Researcher: The target is a bacterial addiction module antidote protein of the HigA family.

Target sequence: MKTRDRRPTSVGEMLKEEFLLPLGLTQREFAEHLGLEVKAINRLVNNKTSISPIMALKIASALGTTPEFWMNLQIANDLWELKNSDIELPRPISA

Starting nanobody, numbered sequentially along its chain: QVQLQESGGGLVQAGGSLRLSCAASGSISGVIYMGWYRQAPGKEREFVATIFGSGSTKYADSVKGRFTISRDNAKNTVYLQMNSLKPEDTAVYYCAVLRLSVSSPVAVDLYWGQGTQVTVSS

Folding the sequences together gives this model.
């Protein structure tokens, strides 16, 4: 079933477009700051992986957000995707 | 809404100094970072410096050691002290603020000032 809700900004898009690019940070520089391989940041930026709670903590600490911001963004994207898929949902419980 | 008012631009000789100010007003809760960008004629806008809520700072390589960003939290004002100015620093300087959106808990808004001209003559 299609929904009228707009697709939320992806986690990767948010990280790249609203943080890394405006701050003049390359993915490599950011990965080094977090103690990670650049591939891990690249996969996140390109939406090839979901953000984990530990990654959200690290990114939030580095960028001055809450970790909940990133986790809630991931949840919003995941729910939007499912709501716009062919998933079959149970009906409400009734008497 | 965030309103940004820049000041302090002008004409200065190479080797001179200027101090830019950017006062933020309006809905300023939820600010993540404040910063300075610049755009020279025929070039893309480029990052200059940023300051986070923590007080941590980041600088473009081209300005490290010459420019200092600072913040007065009581006034919600960010400053850019520009020393040892060079002709290549000539640009329109823009203040920017990234904040959490008031309309969505998973969105941000990036606000820009109108810019202030800095001209460094040889």
């Amino acid at each position: 079933m299609k929904t009228r809700d707009r697709r939320p900004t992806s986690v990767g898009e948010m990280l790249k477009e609203e943080f890394l690019l405006p701050l003049g940070l390359t993915q490599r520089e950011f990965a080094e700051h977090l103690g990670l391989e650049v591939k891990a940041i690249n996969r996140l930026v390109n939406n090839k992986t979901s953000i984990s709670p530990i990654m959200a903590l690290k990114i939030a600490s580095a960028l001055g957000t809450t970790p909940e911001f990133w986790m809630n963004l991931q949840i919003a994207n995941d729910l939007w995707e499912l709501k716009n898929s062919d998933i079959e949902l149970p009906r409400p419980i009734s008497a | 809404q965030v309103q940004l008012q820049e000041s302090g631009g002008g004409l200065v000789q190479a080797g001179g100094s200027l101090r830019l100010s950017c006062a933020a007003s309006g809905s300023i809760s939820g600010v993540i970072y404040m910063g300075w960008y610049r755009q020279a004629p025929g070039k893309e806008r480029e990052f200059v410096a940023t300051i986070f809520g923590s007080g941590s700072t980041k600088y473009a390589d081209s300005v490290k050691g010459r420019f200092t960003i600072s913040r007065d939290n009581a006034k919600n004002t960010v400053y850019l002290q520009m020393n040892s100015l060079k002709p290549e620093d000539t640009a329109v300087y823009y203040c920017a603020v990234l904040r959490l959106s008031v309309s969505s808990p998973v969105a941000v808004d990036l606000y820009w000032g109108q810019g202030t001209q800095v001209t460094v003559s040889s």

Modeller: All structures and binding outcomes here are computed predictions, and none comes from an assay.

Researcher: What does K58Y, in the nanobody's CDR2, do?

Modeller: Predicted binding is much weaker. Lys58 hydrogen-bonds to the backbone of target Leu23 and lies against Leu25 in the adjoining loop. Tyrosine gives up both contacts and only grazes target Ala62, which probably accounts for the drop. The starting design remains the parent.

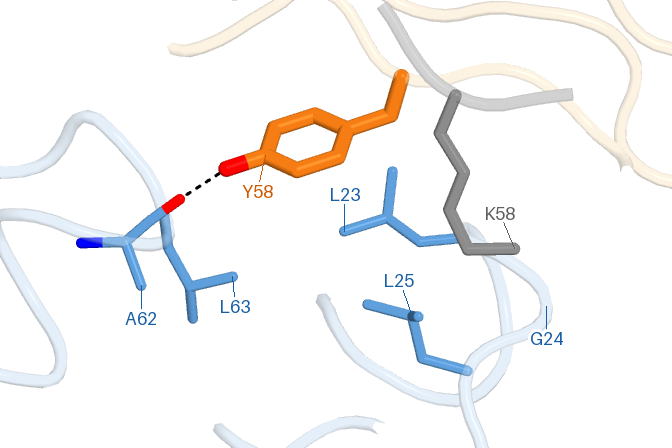
K58Y near target Leu23, Leu25 and Ala62, with the old side chain gray, the new one orange and target residues blue. Only one of the repeated predictions is pictured each time, with dashes for its possible hydrogen bonds; the discussion ignores those that don't recur across predictions.

Researcher: What about Y33S in CDR1, with L98V and L100F in CDR3?

Modeller: Predicted binding falls sharply, and no reliable pose emerges. In the parent, Tyr33 hydrogen-bonds to the target's Glu18 backbone and covers Phe19 and Leu23, while Leu98 meets Phe19 and Leu100 meets Phe69. Smaller side chains at 33 and 98 could leave a hydrophobic patch uncovered, but the three effects can't be separated.

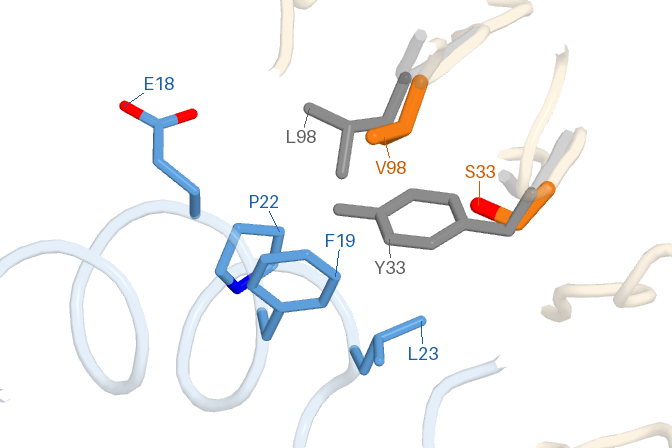
Y33S and L98V overlaid on the parent's pose, beside target Glu18, Phe19 and Leu23.

Researcher: And L98K alone?

Modeller: This gives stronger predicted binding and becomes the parent. Leu98 rests against target Phe19, whereas lysine forms a salt bridge with Glu18 and a hydrogen bond to its backbone. Nanobody Tyr33 loses its own Glu18 bond and its Phe19 contact, but Val108 picks up Phe19 and Ile32 reaches Gly64. Pairing a positive charge with the glutamate seems to outweigh the losses.

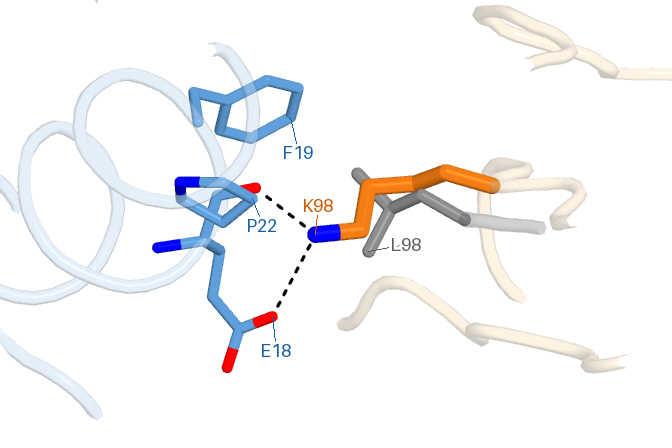
L98K with target Glu18, Phe19 and Pro22.

Researcher: How do Y33F, F52H and L100M fare together?

Modeller: They leave predicted binding far weaker. Phe33 keeps target Leu23 and adds Pro22, and Met100 keeps Phe69 and adds Thr65, which nanobody Ile32 releases. In CDR2, Phe52 covers target Leu23 and Leu63; histidine hydrogen-bonds to the Leu63 backbone but leaves Leu23. A polar ring may suit those leucines poorly, though this round doesn't isolate it.

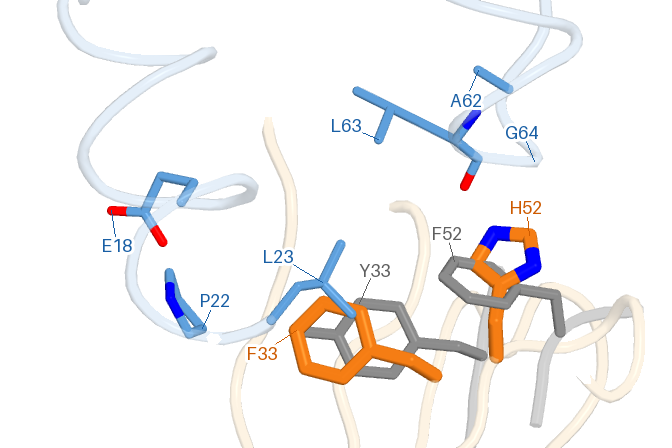
F52H and Y33F among target Pro22, Leu23 and Leu63.

Researcher: Suppose the replacements are K58N, V106T and A107S.

Modeller: Then predicted binding is weaker. The parent's Lys58 now bonds to the target's Gly24 backbone and touches Leu25; the shorter asparagine bonds to Leu23 and misses Leu25. In CDR3, Thr106 meets target Asn72 and Leu73 just as valine does, and residue 107 hardly engages either way. The lost Leu25 contact is a plausible cause.

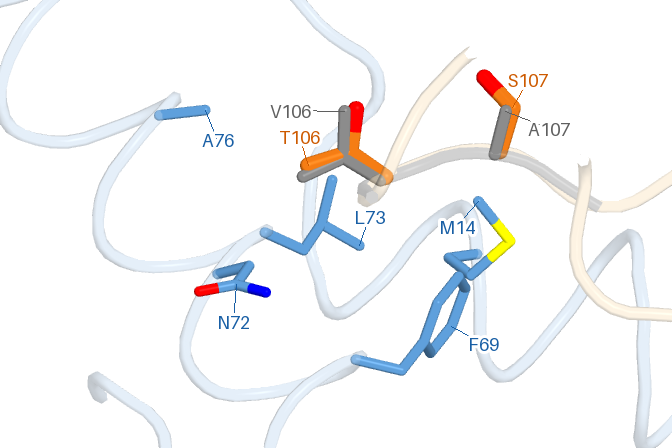
V106T and A107S near target Met14, Phe69, Asn72 and Leu73.

Researcher: What happens with Y33F, K58R and V106T?

Modeller: Predicted binding strengthens, and all three are carried forward. Arg58 keeps target Leu25, hydrogen-bonds to the backbones of both Leu23 and Gly24, and forms a salt bridge with Glu29. Phe33 and Thr106 keep their predecessors' contacts, while nanobody Leu100 gains Thr65. Arginine's reach and multiple hydrogen-bond donors offer a likely explanation, but the credit belongs to the set.

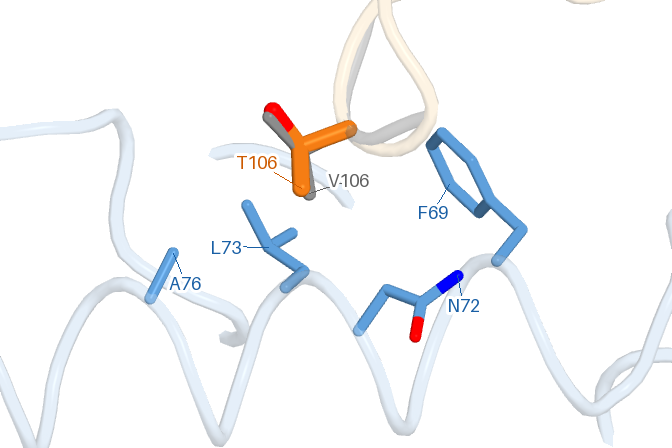
V106T beside target Asn72 and Leu73.

Researcher: Where do F33L, F52G and L100P take that parent?

Modeller: To much weaker predicted binding, without a dependable pose. The replacements remove both aromatic rings from target Leu23, along with the leucine lying on Thr65 and Phe69. Glycine offers no side chain to bury, and proline may also distort CDR3.

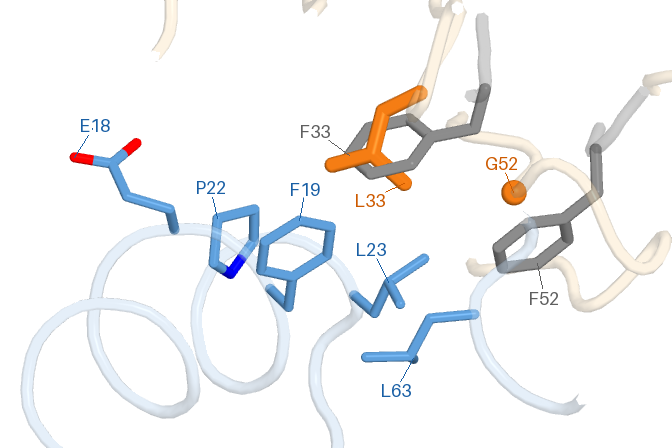
F33L and F52G with target Phe19, Leu23 and Leu63.

Researcher: And L100F with T106I?

Modeller: The pair has stronger predicted binding and forms the new parent. The partners are unchanged: target Thr65 and Phe69 for position 100, Asn72 and Leu73 for 106. Nanobody Val108 even loses Met14. The contacts alone don't explain the gain, though larger hydrophobic side chains may cover this helix face more fully.

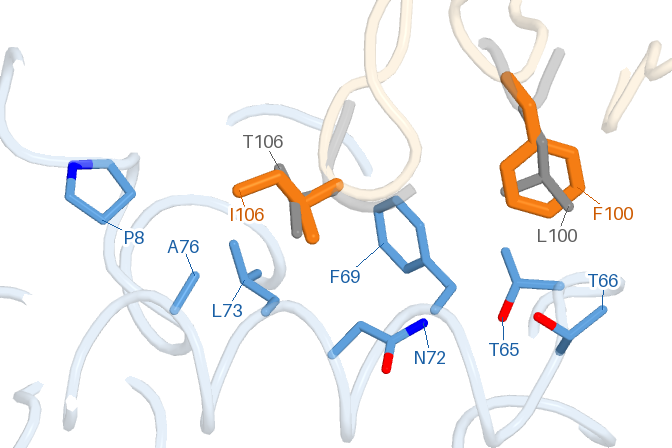
T106I and L100F against target Thr65, Phe69, Asn72 and Leu73.

Researcher: What comes of F33L, R58Q and V108D?

Modeller: A large loss in predicted binding, and the pose is uncertain. Val108, in CDR3, sits against target Glu18, Phe19 and Phe69, so aspartate would put a negative charge beside a glutamate and two nonpolar rings. The round also removes Phe33's ring from target Leu23 and Arg58's charge from the loop, and either could contribute.

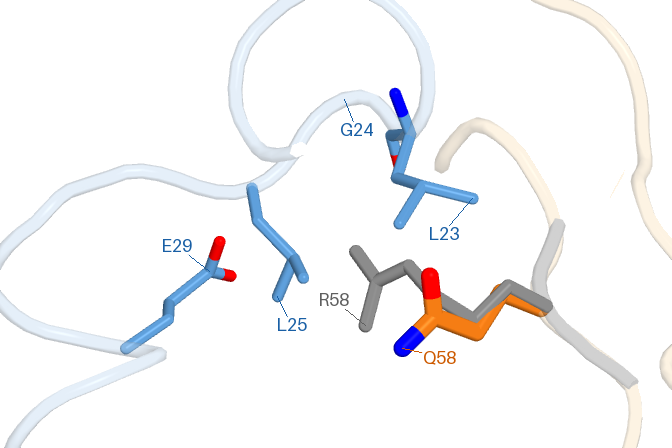
R58Q superimposed on the parent's pose, near target Leu23, Gly24 and Leu25.

Researcher: What does F52R do by itself?

Modeller: Predicted binding becomes far weaker, with no convincing placement of the nanobody. Phe52 lies against target Leu23 and Leu63, and neither side chain can compensate for a charge. This single replacement suggests the spot needs a hydrophobic partner.

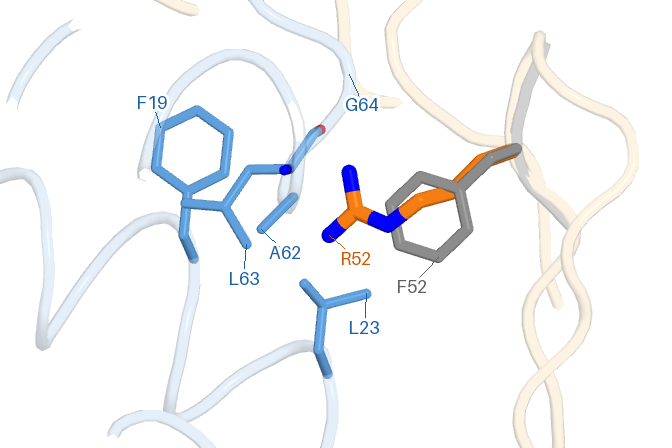
F52R laid onto the parent's pose, by target Leu23 and Leu63.

Researcher: How about I32Y, F33H and R58F?

Modeller: Predicted binding drops steeply, and the pose is unresolved. Tyrosine might crowd the place where CDR1's Ile32 meets target Phe19 and Thr65. Histidine brings polarity to target Leu23, and phenylalanine can't supply Arg58's hydrogen bonds to the loop. Any of them could be responsible.

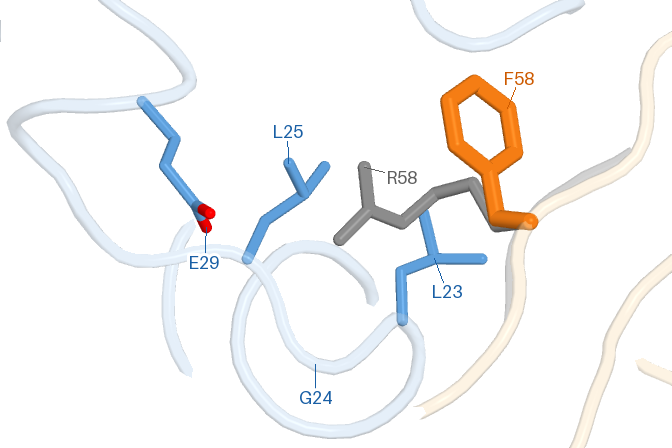
R58F overlaid on the parent's pose, beside target Leu23, Gly24 and Leu25.

Researcher: And I32V?

Modeller: It weakens predicted binding. Isoleucine spans target Phe19 and Thr65, while valine, one carbon smaller, holds only Thr65. That extra carbon apparently matters for reaching the aromatic ring.

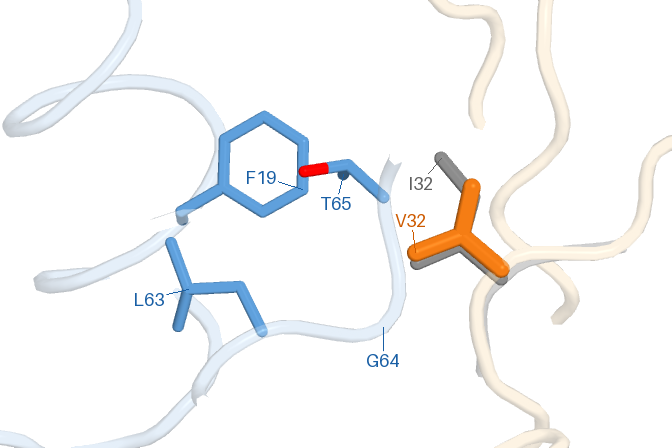
I32V with target Phe19 and Thr65.

Researcher: What is the effect of K98R with V108I?

Modeller: Predicted binding is weaker than the parent's. Arg98 preserves lysine's salt bridge and backbone bond with target Glu18 and adds Pro22. Ile108 keeps Phe19 and Phe69 but trades Glu18 for Met14, and nanobody Phe33 gains Phe19. These contacts give no clear reason for the decline.

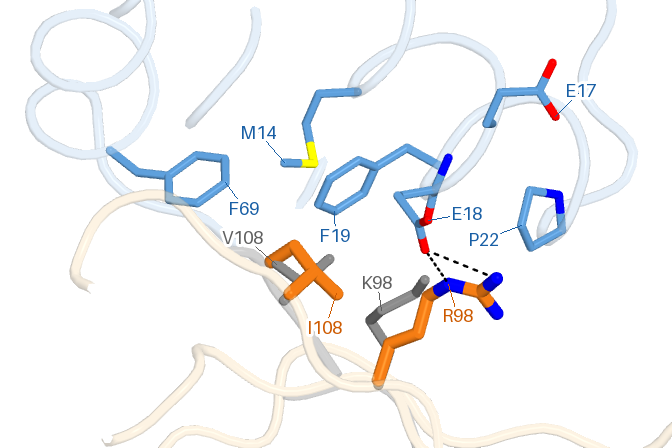
V108I and K98R around target Met14, Glu18, Phe19 and Pro22.

Researcher: What about R58W with P105G?

Modeller: Predicted binding is essentially unchanged, so the parent stays. Tryptophan loses the bond to target Gly24 but keeps the Leu23 backbone bond and Leu25 contact, and leans on Glu29. Position 105 in CDR3 only brushes target Phe69 with either residue. A positive charge at 58 therefore seems dispensable here, perhaps because the indole can both donate a hydrogen bond and cover Leu25.

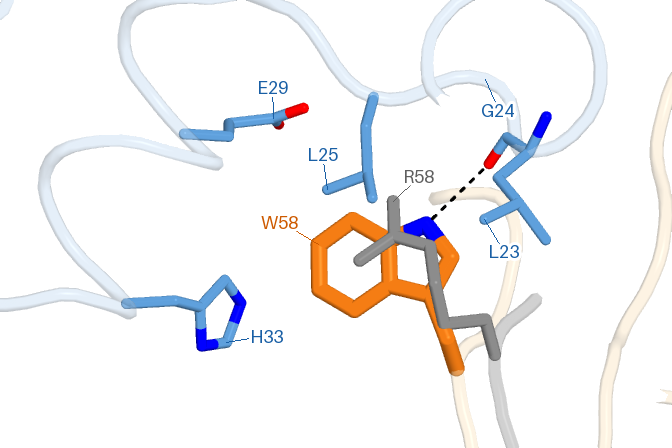
R58W near target Leu23, Gly24, Leu25 and Glu29.

Researcher: How does the design respond to R58Y, F100P and I106N?

Modeller: With much weaker predicted binding. Tyr58 touches target Leu25 but makes neither of arginine's backbone bonds. Pro100 has no lasting contact where phenylalanine covers Thr65 and Phe69, and Asn106 keeps Leu73 but loses Asn72. Both CDR2 and CDR3 give up contacts, so the cost may be shared.

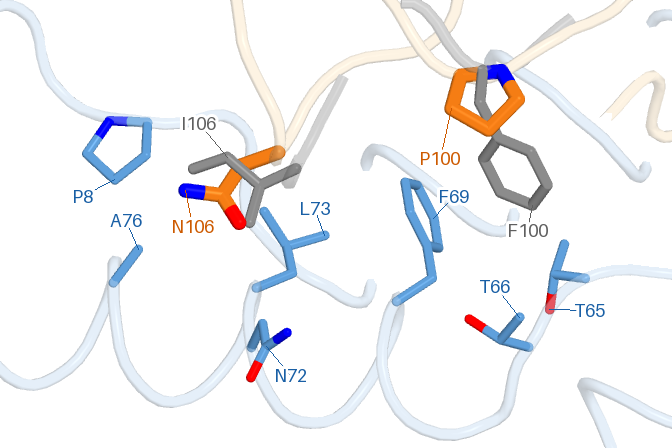
I106N and F100P by target Thr65, Phe69, Asn72 and Leu73.

Researcher: And R58I, K98Y and F100I?

Modeller: Predicted binding is far below the parent's, and no pose can be trusted. Isoleucine's side chain can't hydrogen-bond to the target's Leu23 and Gly24, tyrosine can't form the Glu18 salt bridge, and Ile100 offers Phe69 less surface. Their separate costs are unknown.

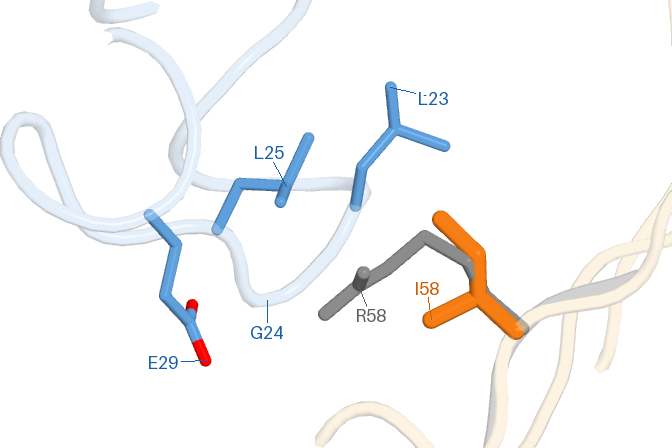
R58I placed on the parent's pose, near target Leu23, Gly24 and Leu25.

Researcher: What follows from F33L with P105T?

Modeller: Predicted binding weakens greatly, again without a reliable pose. Pro105 scarcely meets the target and is replaced without net cost in the R58W variant, so suspicion falls on losing Phe33's ring against target Leu23. Every Leu33 variant so far fares badly, although none carries that replacement alone.

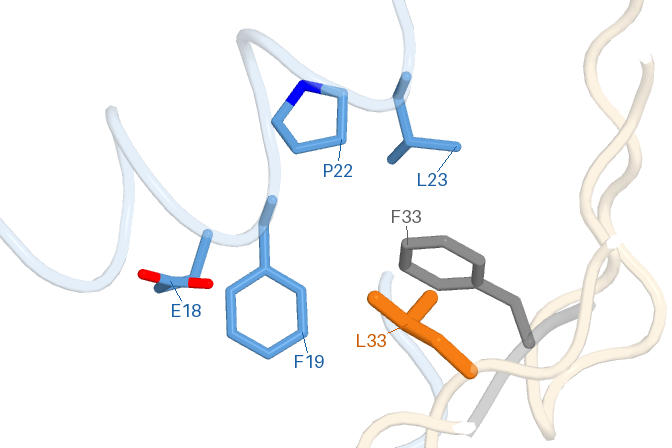
F33L with target Phe19, Pro22 and Leu23.

Researcher: What does F52T give?

Modeller: Weaker predicted binding. Threonine makes no persistent target contact, whereas phenylalanine reaches both Leu23 and Leu63. The penalty is milder than arginine's, which suggests that leaving this hydrophobic patch uncovered costs less than pushing a bulky, charged group at it.

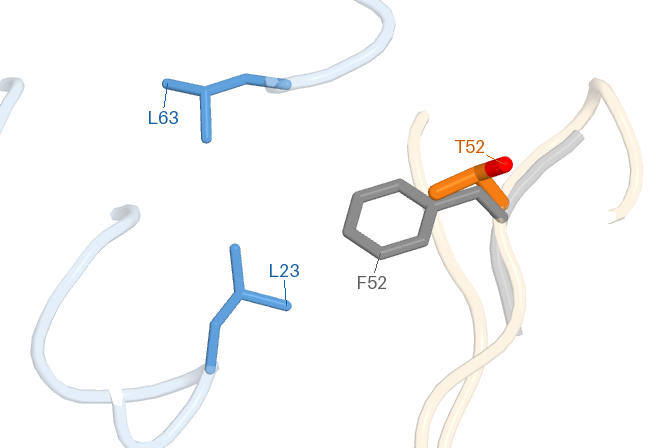
F52T beside target Leu23 and Leu63.

Researcher: And R58F, I106M and V108R?

Modeller: They make predicted binding much weaker, with the pose in doubt. Phe58 lacks a side-chain donor for the target loop, and methionine changes the shape facing Asn72 and Leu73. Arginine might seem to suit target Glu18, but it may be too large and polar for Val108's place against Phe19 and Phe69.

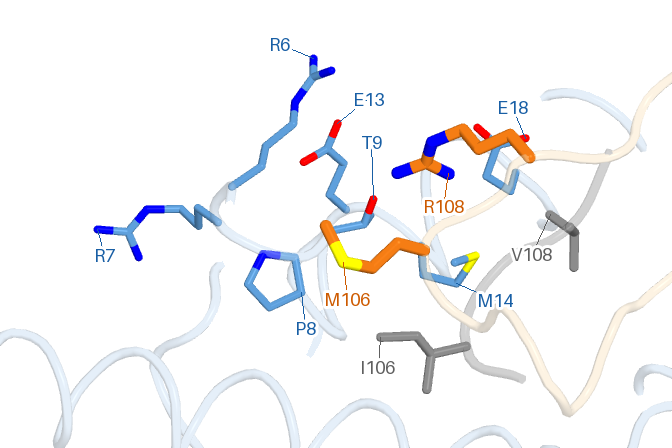
I106M and V108R overlaid on the parent's pose, with target Pro8, Glu13, Met14 and Glu18.

Researcher: Which design comes out best overall?

Modeller: The one carrying Y33F, K58R, L98K, L100F and V106I relative to the start. Its predicted binding is far stronger than the starting nanobody's, and its modelled interface is confident.

Its sequence is: QVQLQESGGGLVQAGGSLRLSCAASGSISGVIFMGWYRQAPGKEREFVATIFGSGSTRYADSVKGRFTISRDNAKNTVYLQMNSLKPEDTAVYYCAVKRFSVSSPIAVDLYWGQGTQVTVSS

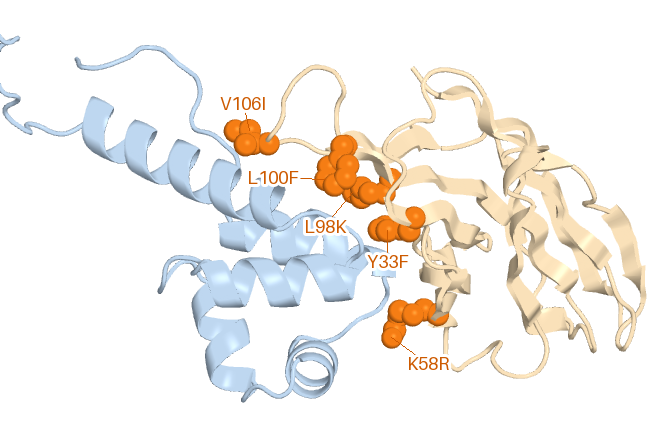
The whole final complex, with the target pale blue, the nanobody pale orange and side chains that differ from the start as orange spheres.

Researcher: So what does this target want from a binder?

Modeller: The predictions favor broad hydrophobic coverage with well-placed polar anchors. Target Leu23 is the hub, met by nanobody Phe33, Phe47, Thr50 and Phe52, and aromatic rings are preferred at 33 and 52. Ile32 reaches target Phe19, while framework Tyr37, never varied, holds Pro22. In CDR3, Phe100, Ile106 and Val108 provide nonpolar cover around target Phe69 and Leu73.

For the anchors, the predictions favor lysine at 98, paired with target Glu18, and a long hydrogen-bond donor at 58 that reaches the Leu23 backbone while lying on Leu25. Arginine does that, and tryptophan appears to as well.

They argue against shrinking 32 or 52, a positive charge at 52 and tyrosine at 58. On the less direct evidence of combined replacements, they also disfavor losing the ring at 33, proline at 100 and either charge at 108.